# Substitutions in a minibinder against lactoylglutathione lyase

The target is lactoylglutathione lyase from Enterobacterales.

Target sequence: MNIAHVALWTRHIEAQRTFWRDFFSATSNEKYVSKNRAGFESYFISLAHGPTIELMTLPELANAPANPEFVGWAHIAIAVGNVEQVDKMAQKAHQQGRLASPARWTGDGFYEAVITDPDGNRIELVAE

Starting binder sequence: RVITTVPMTEAELERIADEARALGFEVFGHGEWDTLVEDGDTILAALLIYRKSDDPDDASAVARIHLYRDADGREFAEIELR

The two are predicted to dock like this:
Amino acid sequence: MNIAHVALWTRHIEAQRTFWRDFFSATSNEKYVSKNRAGFESYFISLAHGPTIELMTLPELANAPANPEFVGWAHIAIAVGNVEQVDKMAQKAHQQGRLASPARWTGDGFYEAVITDPDGNRIELVAE
Amino acid sequence: RVITTVPMTEAELERIADEARALGFEVFGHGEWDTLVEDGDTILAALLIYRKSDDPDDASAVARIHLYRDADGREFAEIELR
Repeated sequence: MNIAHVALWTRHIEAQRTFWRDFFSATSNEKYVSKNRAGFESYFISLAHGPTIELMTLPELANAPANPEFVGWAHIAIAVGNVEQVDKMAQKAHQQGRLASPARWTGDGFYEAVITDPDGNRIELVAE
Repeated sequence: RVITTVPMTEAELERIADEARALGFEVFGHGEWDTLVEDGDTILAALLIYRKSDDPDDASAVARIHLYRDADGREFAEIELR
């Protein structure tokens, strides 16, 4: 079994698509516009490997919880290459004001940084 | 990889960064952190030290230094040399 995709809600679907394309060199399909649910739009974002990322929008979305530590999905982690690639991407994220935690060795033995997407969702950049 | 843990203050880390720059290394730093991590330490700073290179895309850090504060308030660094 494999994860087919992970999905997120956004009010800023084009900013999300641009972020995935520019930061991760991702590709996207053409926008889907639902005929059955007014105002629903989506993209599927592809990396070189692994599940796709589904970006979804609706006209009226509730805000995320104020406390980022709530019961539910917390983050995604993306293996981006070696330790040097994590360092390089963390520096790029810092220059863009989107580095949430610096690249470091975790207590469980990963080298990772934490960044935010345009909606403030956390993404871990991990060394393989 | 070999990581050495030593007592170190923020002021000492800042002096190390300044000395590395004076010796011609490139220093990139993310100071002013205050992030609690999973083992109860707080990360305060992360520094990457590079030799100067004509191709920054091929650059690899010669040292990584992470400054923490433990639950007792003691500051220490984890130093990785290559």

All structures here are computed, and every effect on binding is a prediction drawn from them rather than a measurement.

## 1. Y68F in strand 5

Binder Tyr68 only grazes the target's Arg104 and Trp105. Y68F is predicted to make a far worse binder. The model cannot place this design on the target with confidence. Only a hydroxyl group is removed, and the tyrosine's marginal contacts do not explain so large an effect. The starting sequence remains the parent.

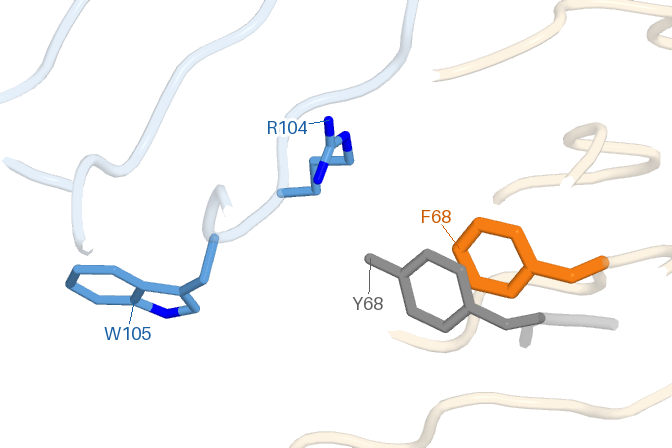
Y68F beside target Arg104 and Trp105, with the old side chain in gray, the new one in orange and target residues in blue. Dashes in these pictures mark polar contacts in a single prediction; the text follows the consensus of the predictions, so the two can differ.

## 2. E80R in strand 6

Binder Glu80 forms a hydrogen bond with target Trp105. With E80R, the binder is expected to bind about as strongly as the parent sequence. Arg80 rests against the tryptophan instead, while binder Ile3 loses contact with it. These changes may roughly cancel, and a negative charge seems unnecessary here. The substitution is not kept.

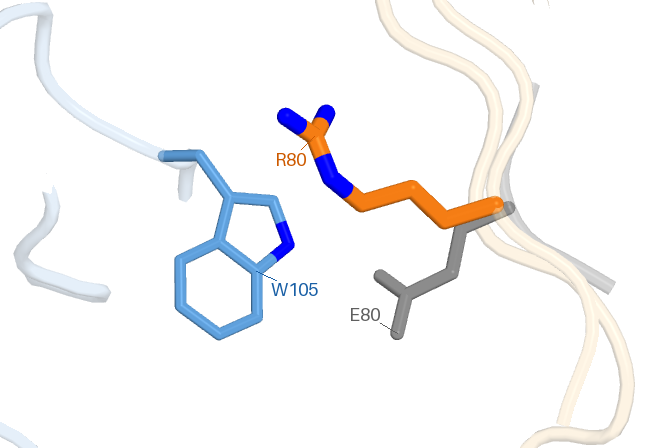
E80R with target Trp105.

## 3. E80D in strand 6

E80D shortens the same glutamate, the hydrogen-bond partner of target Trp105, by one methylene group. This design is predicted to bind less avidly than the parent sequence, and it is dropped. Asp80 still makes the hydrogen bond, so the contacts do not account for the decline. Aspartate's generally poor fit to β-strands may contribute.

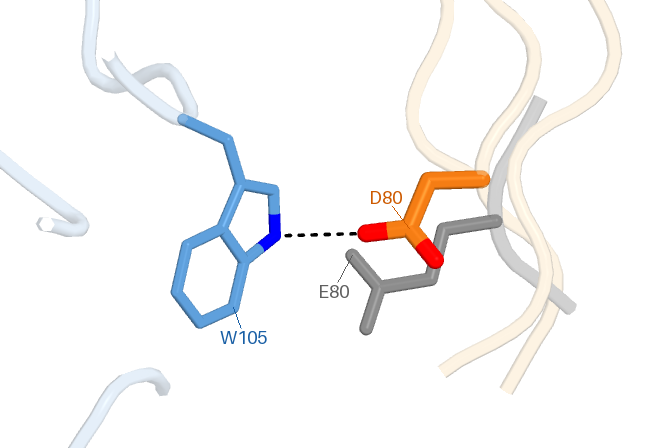
E80D next to target Trp105.

## 4. R1W at the N-terminus

Binder Arg1, in the terminal loop, lies against target Trp105. Relative to the parent sequence, R1W binds far worse in the prediction. No reliable binding mode emerges, and Arg1 stays. Two tryptophans can stack in principle, but a bulky, rigid ring may be hard to accommodate where a flexible chain sat.

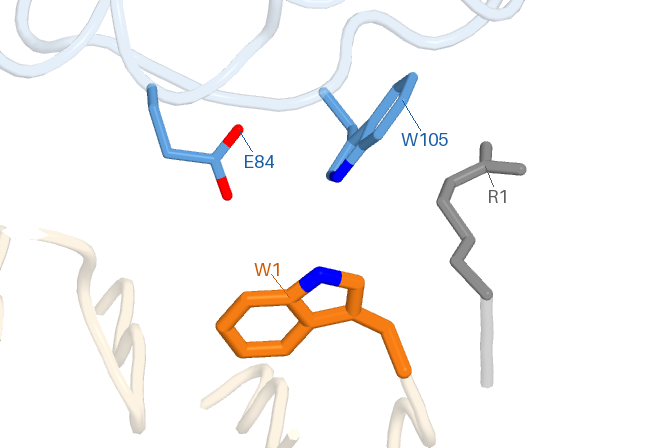
R1W with target Glu84 and Trp105.

## 5. A46V in strand 4

The methyl group of binder Ala46 sits against target Pro102. Modelled with the target, the A46V design appears to be a weaker binder. Its position on the target is uncertain, and the parent is retained. Valine normally suits a strand, so the likelier difficulty is that its branched side chain needs more room than the proline leaves.

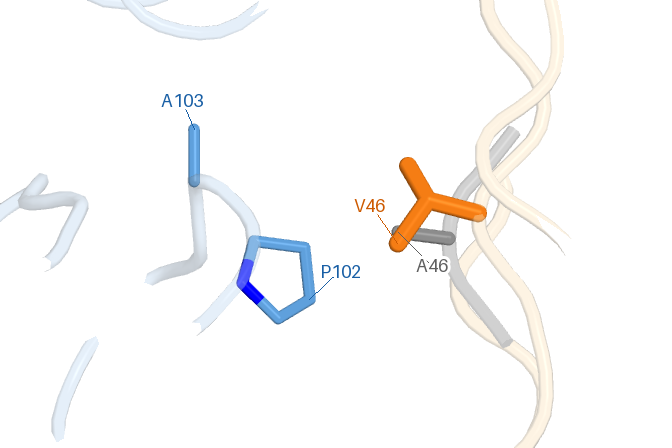
A46V near target Pro102 and Ala103.

## 6. R64N in strand 5

Binder Arg64 forms salt bridges with the target's Glu84 and Asp87, and both hydrogen-bonds to and leans on target Tyr111. The predicted effect of R64N is an impairment. The design finds no dependable orientation and is set aside. Short, neutral asparagine presumably lacks both the reach and the charge to engage this acidic face of the target's helix.

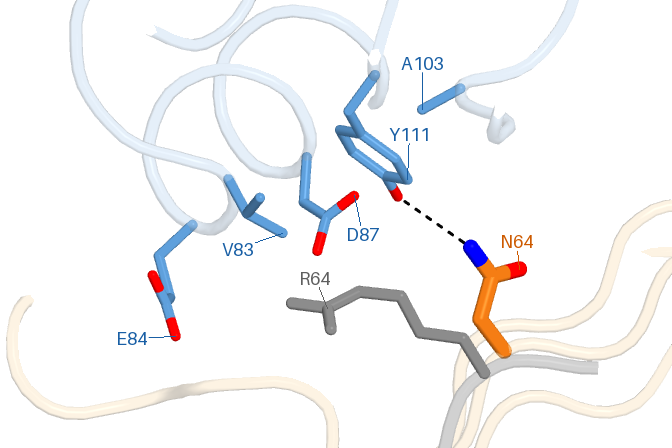
R64N with target Val83, Glu84, Asp87, Ala103 and Tyr111.

## 7. A46K in strand 4

A46K places a long, positively charged side chain where binder Ala46 meets target Pro102. In the prediction, it makes a much poorer binder, so the alanine stays. As with valine, the complex cannot be modelled with confidence. Crowding is again a plausible cause, perhaps compounded by the cost of burying a charge against a nonpolar ring.

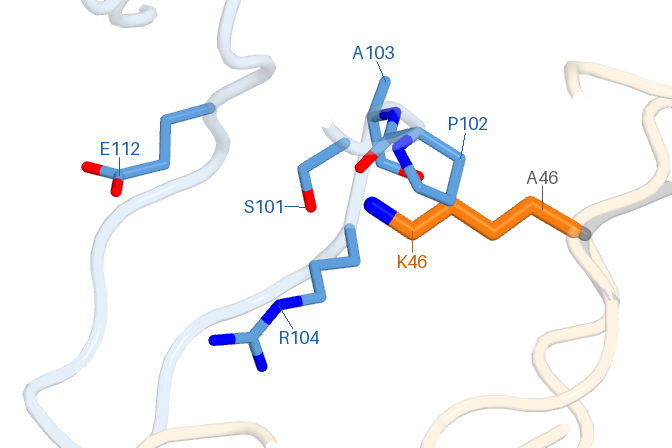
A46K, laid onto the parent's pose, with target Ser101, Pro102, Ala103, Arg104 and Glu112.

## 8. H66W in strand 5

Binder His66 hydrogen-bonds to the backbone of target Ala103 and contacts target Arg104. Given H66W, the binder is expected to bind far more strongly.

Trp66 preserves both interactions and extends to the target's Trp105 and Tyr111. Like histidine, tryptophan has a ring NH to donate, but its larger surface can also cover neighboring aromatic residues. That added packing probably outweighs the loss of hydrogen bonds from binder Arg64 to target Tyr111 and from binder Glu80 to target Trp105. This design becomes the parent sequence.

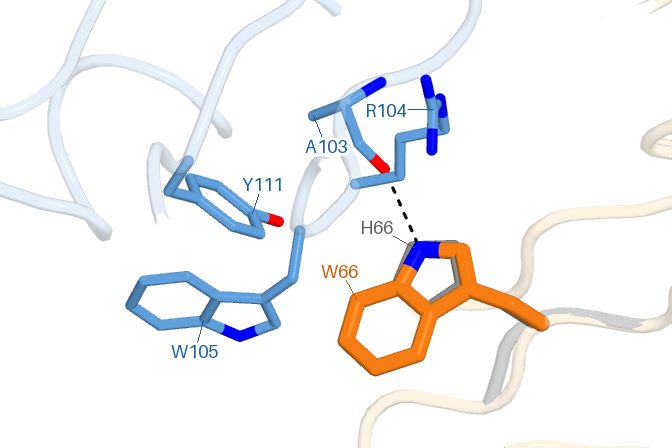
H66W with target Ala103, Arg104, Trp105 and Tyr111.

## 9. A46E in strand 4

In the new parent, A46E introduces an acid at the alanine facing target Pro102. The design is predicted to bind much less avidly than the parent sequence and is discarded. Glu46 still touches the proline, and binder Glu80 regains its hydrogen bond to target Trp105, so no lost contact explains the result. Since nonpolar, basic and acidic replacements all fare worse, size is the probable common factor, with charge perhaps adding to the penalty.

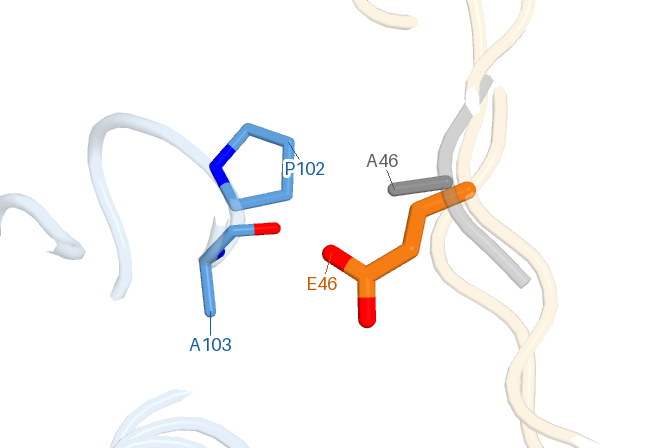
A46E beside target Pro102 and Ala103.

## 10. R1M at the N-terminus

R1M replaces the binder arginine lying on target Trp105 with a flexible, uncharged residue. Compared with the parent sequence, it is computed to bind about equally well. Met1 makes no persistent contact with the target, which suggests that the arginine contributes little. The result with R1W therefore more likely reflects the added tryptophan than the missing arginine. The parent is unchanged.

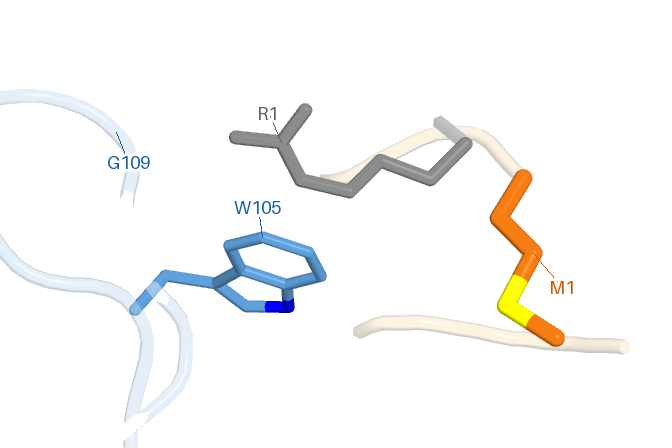
R1M with target Trp105 and Gly109.

## 11. H30F in strand 2

In the current parent, binder His30 only brushes target His94. The modelled H30F design seems essentially no different in binding strength. Phe30 nevertheless settles among the target's Gln91, His94, Leu99 and Pro102, and binder Phe28 gains contact with target Gln91. The contacts do not reveal why this broader packing brings no predicted benefit, and His30 is retained.

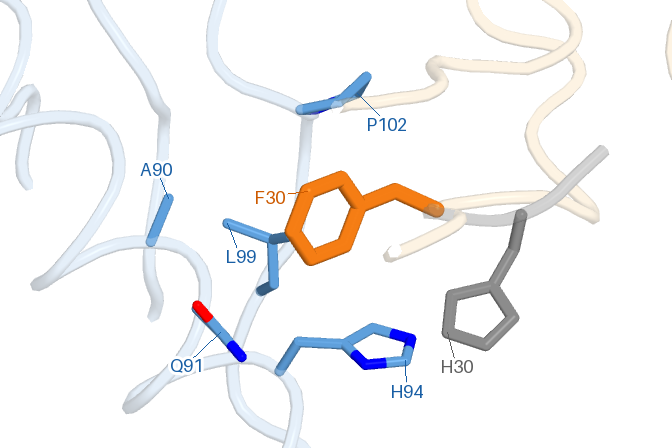
H30F with target Ala90, Gln91, His94, Leu99 and Pro102.

## 12. E38L in strand 3

Binder Glu38 forms a salt bridge with target Arg104 and a hydrogen bond to the backbone of target Gly107. For E38L, the prediction is a large impairment, and the glutamate stays.

Leu38 can make neither interaction and scarcely reaches the arginine. The wider interface also shifts. Binder Val37 leaves target Arg104, and binder Glu32 and Ser60 lose hydrogen bonds to target His94 and Glu84, respectively. Binder Phe28, Leu36 and Tyr50 gain interactions with target Gln91, Ser101 and Asp87, in that order, but apparently cannot compensate. The carboxylate probably helps fix the binder's position.

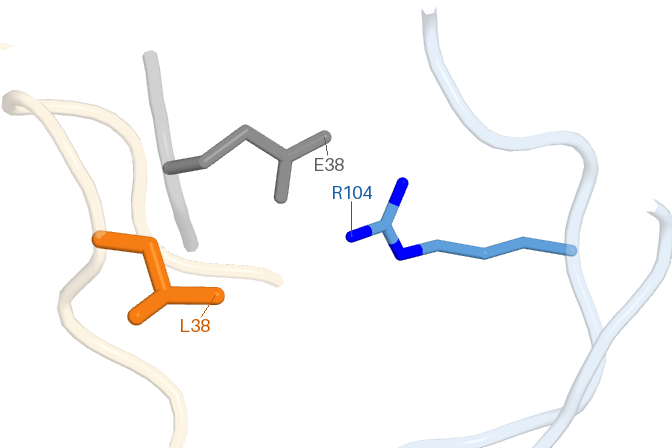
E38L near target Arg104, with the parent binder laid onto the new pose.

## 13. E80M in strand 6

With Trp66 present, binder Glu80 has only a glancing contact with target Trp105. E80M is predicted to make a worse binder and is not adopted. Met80 is equally peripheral. Although binder Phe28 gains contact with target Gln91, binder Arg64 no longer lies on target Tyr111, and binder Arg82 loses its salt bridge to target Glu84. The effect may thus be indirect; losing the negative charge is an unlikely explanation, since arginine was tolerated in the earlier parent.

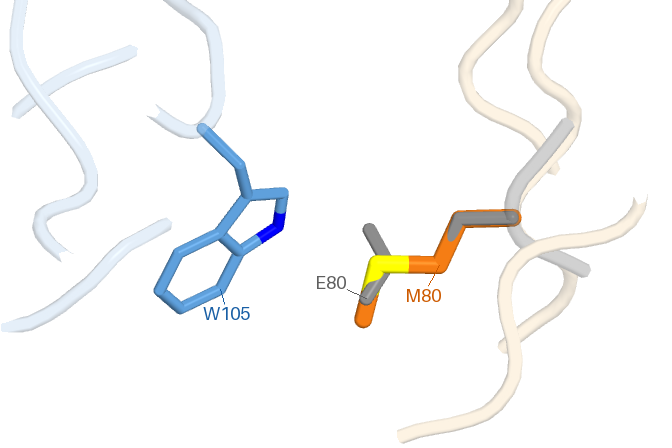
E80M alongside target Trp105.

## 14. W66D in strand 5

Binder Trp66 hydrogen-bonds to the backbone of target Ala103 and covers target Arg104, Trp105 and Tyr111. With W66D, the binder is expected to bind far less strongly. No convincing complex is obtained, and the tryptophan is kept. Aspartate might seem a natural partner for the arginine, but it offers neither a ring nor a side-chain hydrogen-bond donor. The apparent order, tryptophan above histidine above aspartate, suggests that those features matter more here than charge.

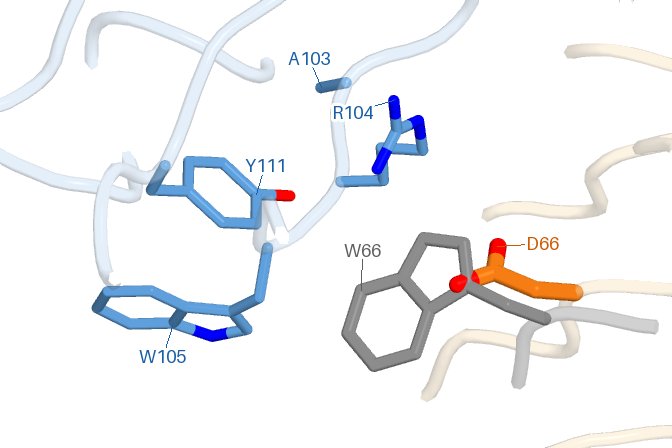
W66D with target Ala103, Arg104, Trp105 and Tyr111.

## 15. W33F in the loop after strand 2

Binder Trp33 lies along the target loop formed by Leu99, Ala100, Ser101 and Pro102. The W33F design is predicted to bind more avidly than the parent sequence.

Phe33 contacts the same residues with a smaller ring. Nearby, binder His30 now touches target Ala90 and hydrogen-bonds to target Gln91, which binder Phe28 also meets, while binder Glu32 loses its hydrogen bond to target His94. The smaller ring may let strand 2 seat more closely against the target's helix. This design, carrying H66W and W33F, becomes the parent.

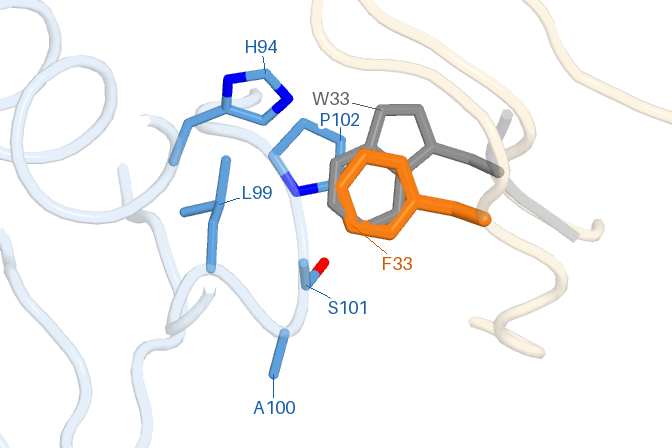
W33F with target His94, Leu99, Ala100, Ser101 and Pro102.

## 16. G29L in strand 2

Binder Gly29 makes only slight contact with target His94. Against the parent sequence, G29L is computed to bind better, and it is carried forward. Leu29 is just as marginal to the interface, and binder Arg82 loses its salt bridge to target Glu84, so the contacts do not explain the gain. Replacing flexible glycine may steady the strand that presents binder Phe28 and His30.

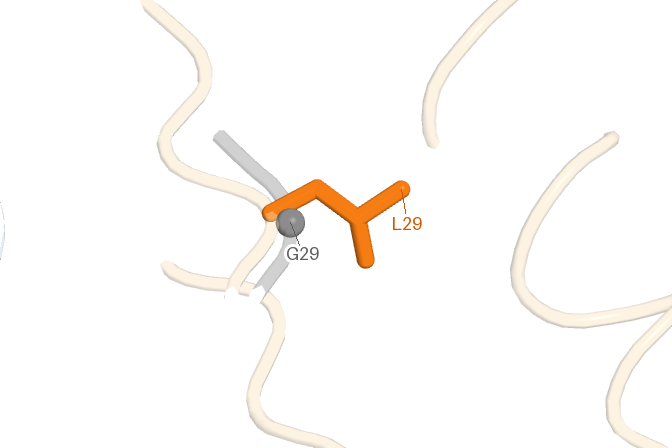
G29L, with no target residue close enough to be drawn.

## The final design and the target's preferences

The best design combines H66W, W33F and G29L. It is predicted to bind far better than the starting sequence, and its interface is modelled with confidence.

Final binder sequence: RVITTVPMTEAELERIADEARALGFEVFLHGEFDTLVEDGDTILAALLIYRKSDDPDDASAVARIWLYRDADGREFAEIELR

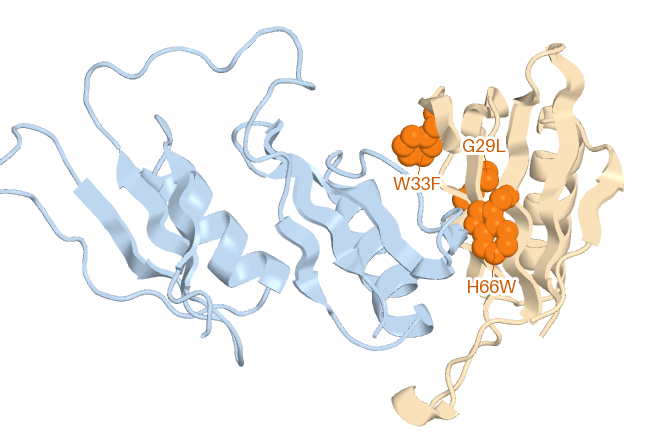
The final complex, with the target in pale blue, the binder in pale orange and side chains that differ from the start as orange spheres.

The predictions favor a large aromatic residue with a hydrogen-bond donor at binder position 66, where tryptophan reaches the backbone of target Ala103 and covers Arg104, Trp105 and Tyr111. They also favor complementary charges: binder Glu38 for target Arg104, and binder Arg64 for target Glu84 and Asp87.

The target loop from Leu99 to Pro102 seems to prefer modest bulk, with phenylalanine over tryptophan at binder position 33 and alanine at 46. Binder Phe28, His30, Leu48 and Tyr50 line the target's helix, although only position 30 among them is varied, accepting histidine or phenylalanine. Leucine is preferred to glycine at 29, possibly for the binder's own stability.

The predictions argue against enlarging binder position 46, removing the charge at 38 or 64, and placing a small acid at 66. Even peripheral binder positions call for care: Tyr68 is favored over phenylalanine, and tryptophan at 1 and aspartate or methionine at 80 are best avoided.